User: What chemical problem does a nanobody face on this CinA family protein from Candidatus Egerieicola?

Target: MAWEPIIIIEPEHLGLHQTVMEQLLAQHKTIATGESCTGGSLAAWITTLPGASQVFECGVVTYANRIKTKLLGVKPETLEQHGAVSYDTCAQMALGLEKLSGADCNVAITGIAGPEGGTPEKPVGTVFIGLACEGKVWVEKYQLSPAGQDREQVQALARINALQMVNAYLSGTETSSFVTYREE

Starting nanobody: DVQLVESGGGLVQPGGSLRLSCAASGRTISDYNTGWFRQAPGKEREFVVAILESGFIADAVSLEGRFTISRDNAKNTVYLQINSLRPEDTAVYYCASSEGASYGFIANEKRWDYWGQGTLVTVSS

A model of the two together, with the target as the first chain:
């Protein structure tokens, strides 16, 4: 497997938002965020940096399912059949965010931060992170509570893995993970 | 006792077309994801296209839309239509199936639970 999740936070991860912003500036690219379980904390992390307005287009927090549909165009049948924490929901959130924002990088996060809400099929720590660029999408499924990490730790790991995906895209080290996602 | 049986492979000229079939048993294809991968000689298996249980389709970006997936629920069969065939398309083509709820990165072959034995497509003059 070419892609490895970050489940232990190291010092280099704490500056990842600055690394990503520098790459966005250098490439004249923009970023938008569509969050659920992280509650807006990814957008908050990006905007701690002076000059963020040059790269950050918008952040939406689609916490309720109805708002995932209303703001990001997630199909109601996707939410009914697969739930908010699923590949299809995450892909639709990211692509819907791209349509809404017009940004070059569109990051969607949906998951179960806990302590409640897990099932055997989707335990606490199950988080889907999607990146939409140029009408194509890369979705990863993460388990971010393998040793019982708490809600704040899961949310922090989600932010870090999200920006790690953006960094991999911007640096050209990950290009084969994108697919064209469309209706039949 | 899930089984996937590919068929329809063969020898075809460049520019031709071919339709592969994946007949499934032990799973109802409308309840699961079904995908196509291929392995050219000396290469790693690579993702081609998938139809998700949701009905959505994910295509490998590199294949330029020449690969069309469809399904026939009455026959419990998934098809791969390959158009404008090139010598580079020569490979063993595999059908794979996975559960929708457990699905992650769609192009990662390790995320697919069941695999067919493959059908050979040879594109040559």
């Amino acid at each position: 497997m070419a892609w490895e999740p970050i489940i232990i936070i190291e010092p280099e991860h704490l500056g990842l938002h600055q690394t990503v912003m520098e790459q966005l500036l250098a490439q004249h690219k923009t970023i938008a965020t569509g969050e659920s379980c992280t509650g807006g904390s990814l957008a908050a992390w990006i905007t701690t940096l002076p000059g963020a307005s040059q790269v950050f287009e918008c952040g939406v927090v689609t916490y309720a399912n109805r708002i995932k549909t209303k703001l990001l165009g997630v199909k109601p049948e996707t939410l009914e059949q697969h739930g908010a924490v699923s590949y299809d929901t995450c892909a639709q959130m990211a692509l819907g965010l791209e349509k809404l924002s017009g940004a070059d990088c569109n990051v969607a996060i949906t998951g179960i931060a806990g302590p409640e809400g897990g099932t055997p099929e989707k335990p606490v720590g199950t988080v889907f992170i999607g990146l939409a660029c140029e009408g194509k999408v890369w979705v990863e499924k993460y388990q971010l509570s393998p040793a019982g990490q708490d809600r704040e730790q899961v949310q922090a790991l989600a932010r870090i893995n999200a920006l790690q995906m953006v960094n991999a895209y911007l640096s050209g080290t990950e290009t084969s993970s994108f697919v064209t996602y469309r209706e039949e | 006792d899930v089984q996937l049986v590919e068929s329809g492979g063969g020898l075809v000229q460049p520019g031709g077309s071919l339709r592969l079939s994946c007949a499934a048993s032990g799973r109802t294809i409308s309840d699961y994801n079904t995908g196509w991968f291929r392995q050219a000689p000396g290469k790693e298996r690579e993702f081609v296209v998938a139809i998700l249980e949701s009905g959505f389709i994910a295509d490998a970006v590199s294949l330029e839309g020449r690969f069309t997936i469809s399904r026939d629920n009455a026959k419990n069969t998934v098809y791969l239509q390959i158009n404008s065939l090139r010598p580079e398309d020569t490979a063993v083509y595999y059908c794979a199936s996975s559960e929708g709820a457990s699905y992650g990165f769609i192009a990662n072959e390790k995320r697919w639970d069941y695999w067919g034995q493959g059908t050979l497509v040879t594109v040559s003059s």

Expert: The site mixes exposed hydrophobic side chains with charged groups and open backbone, so a binder must cover the greasy patches while satisfying their polar neighbors. Every structure and outcome here is a model's prediction, not a laboratory measurement. Numbering runs sequentially along each chain, without an antibody scheme.

User: What happens with alanine in place of Leu52 and asparagine in place of Ser54, in the binder's CDR2?

Expert: Predicted affinity decreases sharply. Leu52 lies against target Tyr87, while Ser54 touches target His82 and hydrogen-bonds to Asp88. The variant has no reliable placement, so its contacts are unknown.

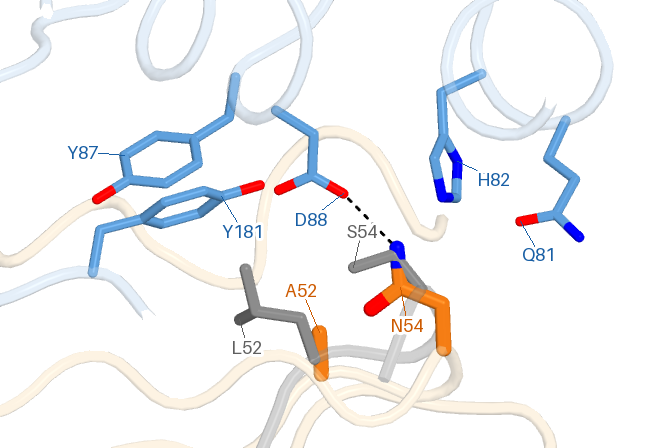
Alanine in place of Leu52 and asparagine in place of Ser54 near target His82, Tyr87 and Asp88, with old side chains gray, new ones orange and target residues blue. Dashes in these pictures mark polar contacts in a single prediction; the text goes by what most predictions agree on, which may be fewer bonds.

User: And valine in place of Ile51, with aspartate in place of Ser54?

Expert: This scores far below the starting design. Ile51 rests on target Glu184, but the variant's position is uncertain. Aspartate might repel target Asp88, though either substitution could be responsible.

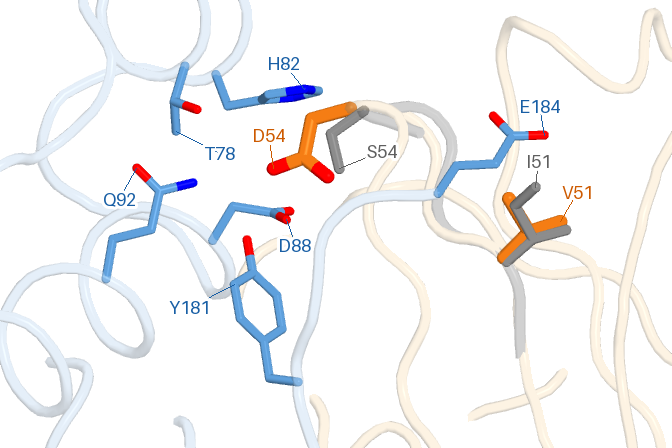
Valine in place of Ile51 and aspartate in place of Ser54, overlaid on the earlier pose near target Asp88 and Glu184.

User: What about asparagine in place of Ala58 in CDR2, and proline in place of Gly100 in CDR3?

Expert: The pair is predicted to be beneficial, and both carry forward. Asn58 keeps alanine's contact with target Val179, and also touches and hydrogen-bonds to Tyr87. Binder Asp59 gains hydrogen bonds to target Thr180, while binder Glu53 stops resting against target His82. Neither residue at 100 makes steady contact, but proline may stiffen the loop, so the credit cannot be divided.

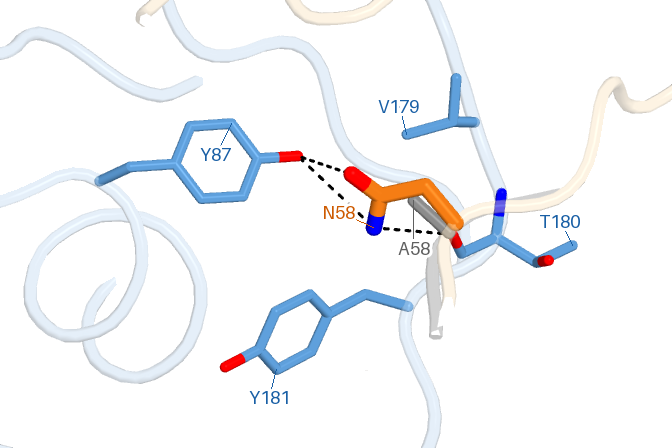
Asparagine in place of Ala58, near target Tyr87 and Val179.

User: Leucine in place of Gly55, with tryptophan in place of Phe105 in CDR3?

Expert: They are predicted to be very damaging. Gly55's backbone bond to target Glu184 gives way to leucine contacts with Tyr87, Asp88 and Tyr181. Tryptophan keeps phenylalanine's contacts with target Trp138 and Glu140 and reaches Trp3 and Tyr142, but loses the backbone bond to Val139. The binder shifts, parting its Phe47 from target Val179 and its Phe56 from target Lys75 and Glu183. The added bulk apparently costs established contacts.

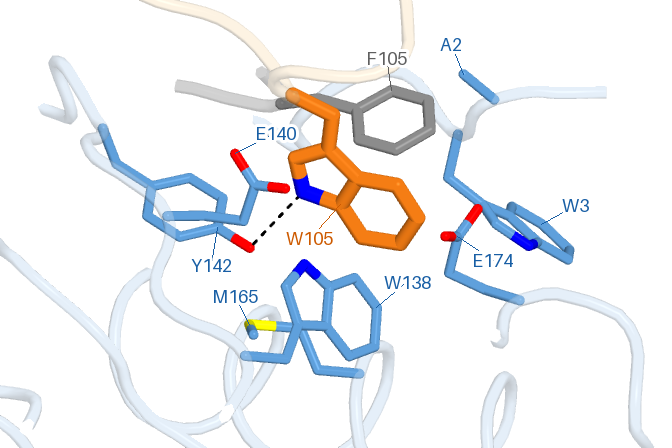
Tryptophan in place of Phe105 near target Trp3, Trp138 and Tyr142, with the old binder overlaid on the new pose.

User: How does asparagine in place of Ser54 fare alone?

Expert: It is a poorer predicted binder than the best design so far. The hydrogen bond to target Asp88 survives, but contact with His82 goes, as does binder Ala101's backbone bond to target Lys141. The small serine seems to fit better.

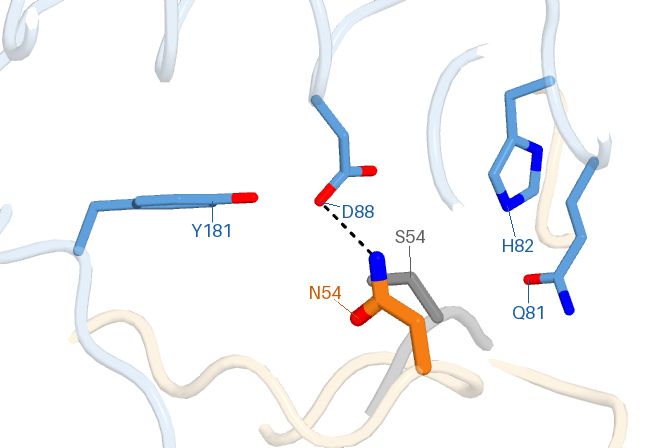
Asparagine in place of Ser54, near target His82 and Asp88.

User: Histidine in place of Phe56, with leucine in place of Phe105?

Expert: Predicted affinity decreases greatly. Phe56 nestles among target Lys75, Tyr181, Arg182 and Glu183. Histidine hydrogen-bonds to Tyr181 but keeps only that residue and Glu183, and Leu105 retains just target Glu140. Both positions cover less surface, plausibly explaining the loss.

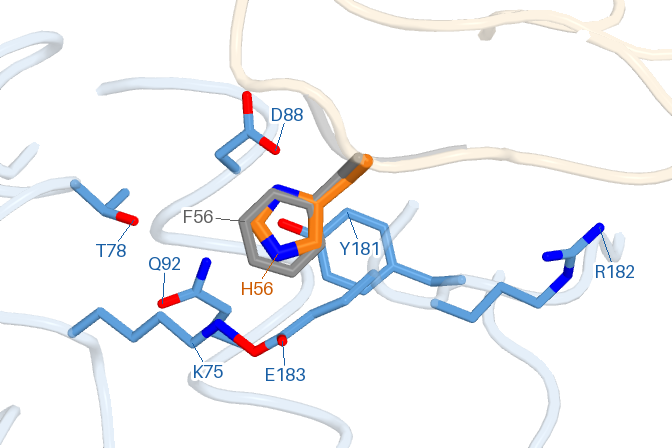
Histidine in place of Phe56, near target Lys75, Tyr181, Arg182 and Glu183.

User: And lysine in place of Phe56?

Expert: That is predicted to be strongly deleterious, and no dependable pose emerges. Lysine probably cannot replace the ring's flat surface, and would bring positive charge near target Lys75 and Arg182.

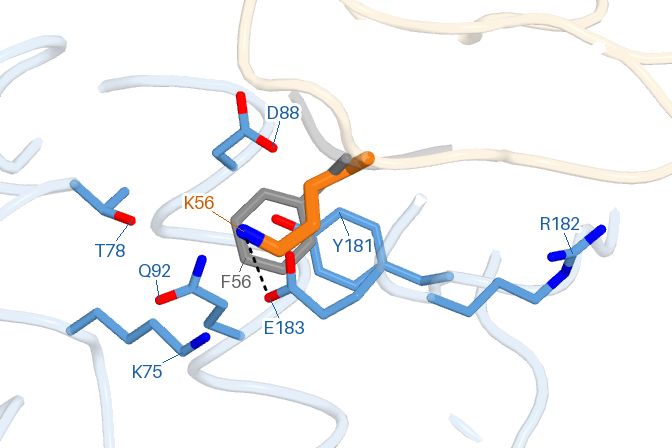
Lysine in place of Phe56, near target Lys75, Tyr181 and Arg182.

User: Leucine in place of both Phe56 and Ile57?

Expert: This is a much poorer predicted binder, with uncertain placement. Ile57 pairs its backbone with target Arg182 and leans on Arg182 and Glu184. Losing its strand-favoring branched shape, or the neighboring ring, could matter, so hydrophobicity alone seems insufficient.

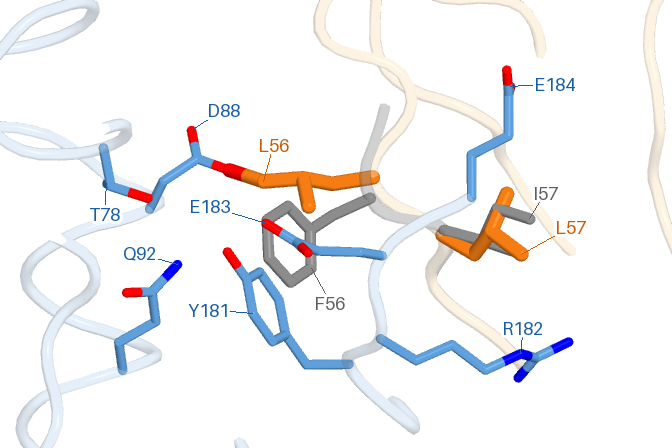
Leucine in place of Phe56 and Ile57, near target Tyr181, Arg182 and Glu184.

User: In CDR3, histidine in place of Ile106 and serine in place of Ala107?

Expert: The design scores far above the best design so far, and both substitutions stay. Ile106 touches target Val179, whereas histidine hydrogen-bonds to Glu140. Ala107 has no steady contact, and serine grazes target Ser176 and Ser177. Polar groups seem to suit this acidic, hydroxyl-bearing patch, though their separate contributions are unknown.

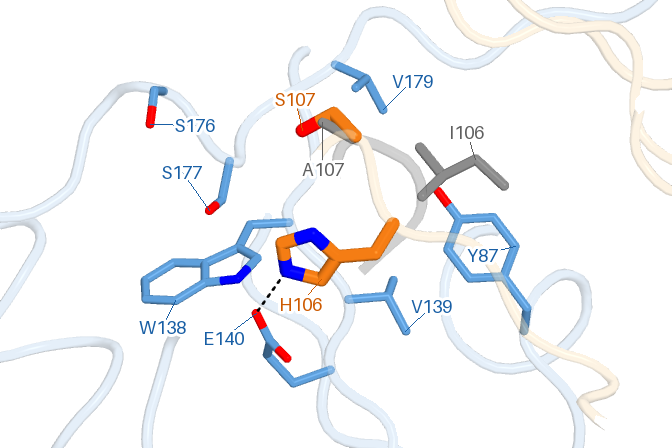
Histidine in place of Ile106 and serine in place of Ala107, near target Glu140, Ser176 and Ser177.

User: Glutamate in place of Ile57, with glutamine in place of Tyr103 in CDR3?

Expert: Together they are predicted to be severely damaging. Tyr103 now rests on target Lys122, and the variant cannot be placed reliably. Glutamate might repel target Glu184, but the lost ring could also contribute.

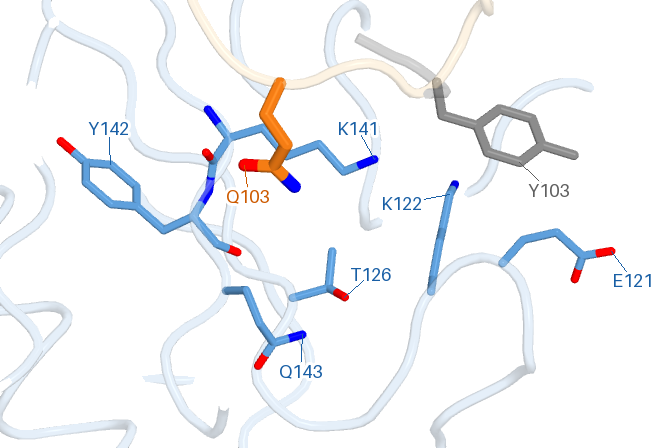
Glutamine in place of Tyr103, overlaid on the earlier pose near target Lys122 and Lys141.

User: What about tryptophan in place of Tyr103?

Expert: Predicted affinity decreases. Tryptophan gives up tyrosine's contact with target Lys122 and only brushes Lys141, so the larger ring seems to gain little useful surface.

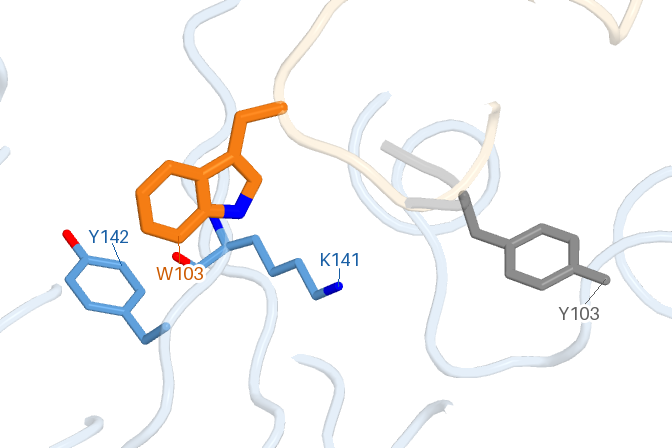
Tryptophan in place of Tyr103 near target Lys141 and Tyr142, with the old binder overlaid on the new pose.

User: Aspartate in place of Ser54, with glutamine in place of Ser107?

Expert: This scores far below the best design so far, without a trustworthy pose. Aspartate again may repel target Asp88, while glutamine may be too long for serine's spot beside target Ser176. Neither effect is isolated.

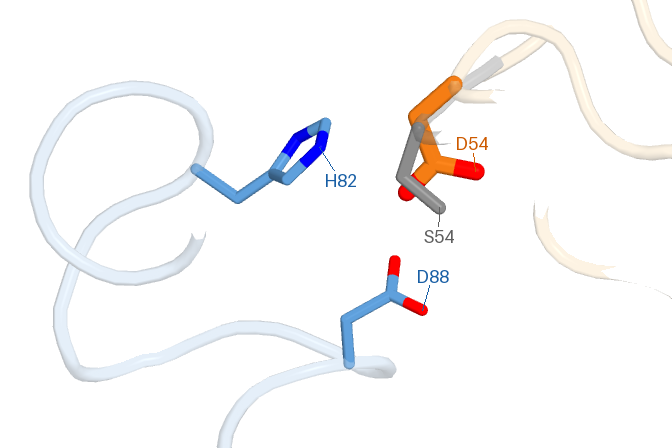
Aspartate in place of Ser54, near target His82 and Asp88.

User: Methionine in place of Phe105?

Expert: It is predicted to be deleterious. In the best design so far, Phe105 lies against target Tyr87, while methionine touches Glu140 instead. A flexible chain may be a poor substitute for that ring-to-ring contact.

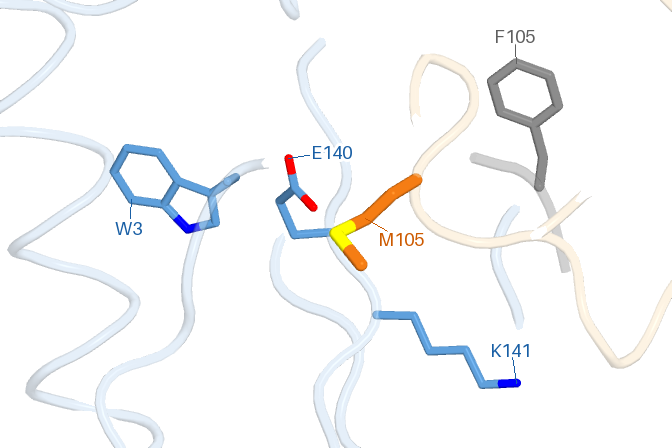
Methionine in place of Phe105 near target Glu140, with the old binder overlaid on the new pose.

User: Alanine in place of Asn58, with valine in place of His106?

Expert: Predicted affinity decreases steeply. Alanine keeps target Val179 but loses the hydrogen bond to Tyr87. Valine loses the bond to target Glu140 and merely skims Tyr87 and Val179. This suggests the polar contacts matter, without showing which matters more.

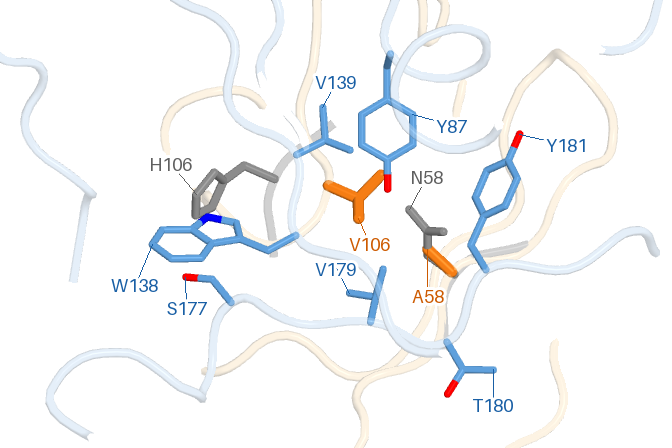
Alanine in place of Asn58 and valine in place of His106, near target Tyr87 and Val179.

User: Valine in place of both Ile57 and CDR3's Ala101?

Expert: The result is a poorer predicted binder. Val57 preserves isoleucine's contacts with target Arg182 and Glu184, and Val101 loses only alanine's faint touch on target Glu121 and Lys141. These contacts do little to explain the decline.

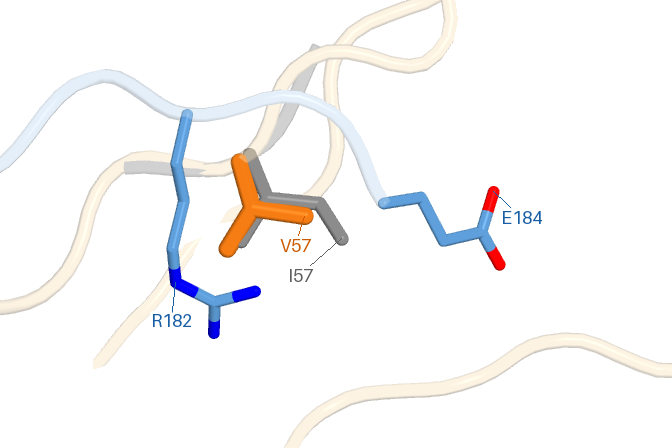
Valine in place of Ile57, near target Arg182 and Glu184.

User: Aspartate in place of Glu99, in CDR3?

Expert: That is predicted to be advantageous, and it carries forward. Neither residue steadily touches the target, so contacts offer no explanation. The shorter side chain might influence the loop's shape.

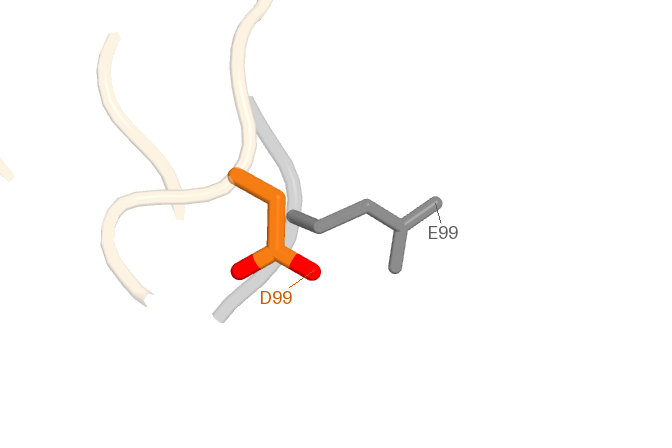
Aspartate in place of Glu99, with no target residue close enough to draw.

User: Tyrosine in place of Phe105, with glutamine in place of Arg111, also in CDR3?

Expert: This scores below the best design so far. Tyrosine leaves target Tyr87 and Val179 for Trp138, Glu140 and a hydrogen bond to Ser177. Glutamine loses arginine's salt bridge to target Glu140 and its bond to Trp3's backbone, and binder His106 also releases Glu140. New contacts elsewhere, including binder Arg71's salt bridge to target Glu184, apparently fail to compensate.

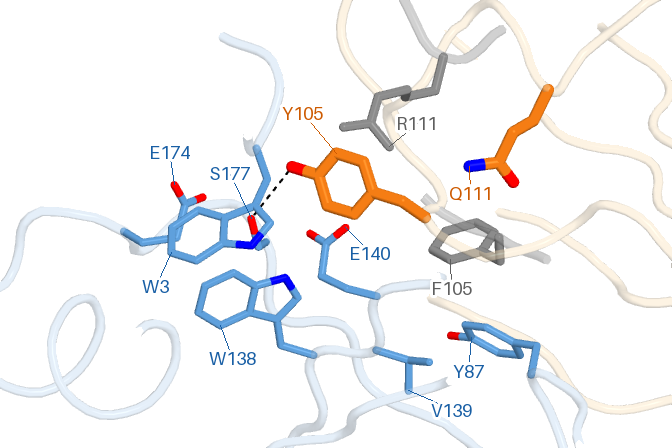
Tyrosine in place of Phe105 and glutamine in place of Arg111, near target Trp3, Trp138, Glu140 and Ser177.

User: Which design is best overall?

Expert: The one combining Asn58, Asp99, Pro100, His106 and Ser107. It scores far above the start, with a confidently predicted interface.

Final nanobody: DVQLVESGGGLVQPGGSLRLSCAASGRTISDYNTGWFRQAPGKEREFVVAILESGFINDAVSLEGRFTISRDNAKNTVYLQINSLRPEDTAVYYCASSDPASYGFHSNEKRWDYWGQGTLVTVSS

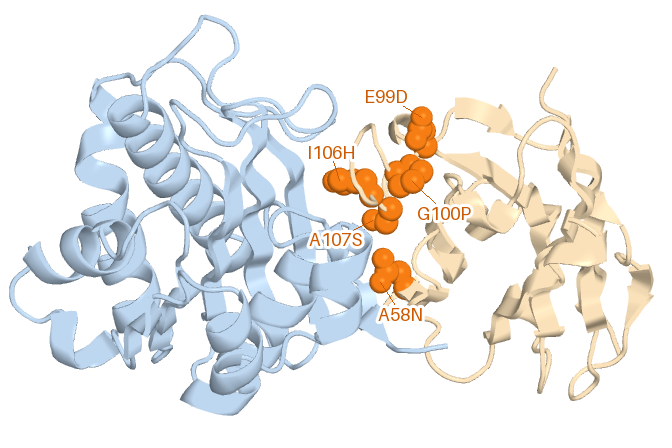
The final complex, with the target pale blue, the binder pale orange and side chains differing from the start as orange spheres.

User: So what does this target want from a binder?

Expert: The predictions favor a CDR2 that pairs its backbone with target Thr180 and Arg182 through binder Ile57 and Asp59, the latter also forming a salt bridge to Arg182. Alongside, they favor phenylalanine at binder position 56 against target Tyr181, and a small serine at 54 beside target His82 and Asp88. Binder Phe47, Leu52, Val61 and Phe105 cover the hydrophobic patch of target Tyr87 and Val179, with binder Asn58 hydrogen-bonding to the tyrosine.

In CDR3, they favor hydrogen-bond donors: binder His106 and Arg111 for target Glu140, and binder Ser107 for the backbone of target Ser176. Binder Asp99 and Pro100 accompany gains without steady contact.

They disfavor lysine at binder position 56, asparagine at 54, tryptophan at 103 and methionine at 105. Acids facing target Asp88 or Glu184, bulk at binder position 55 and removal of Glu140's partners also look risky, though that evidence comes only from paired substitutions.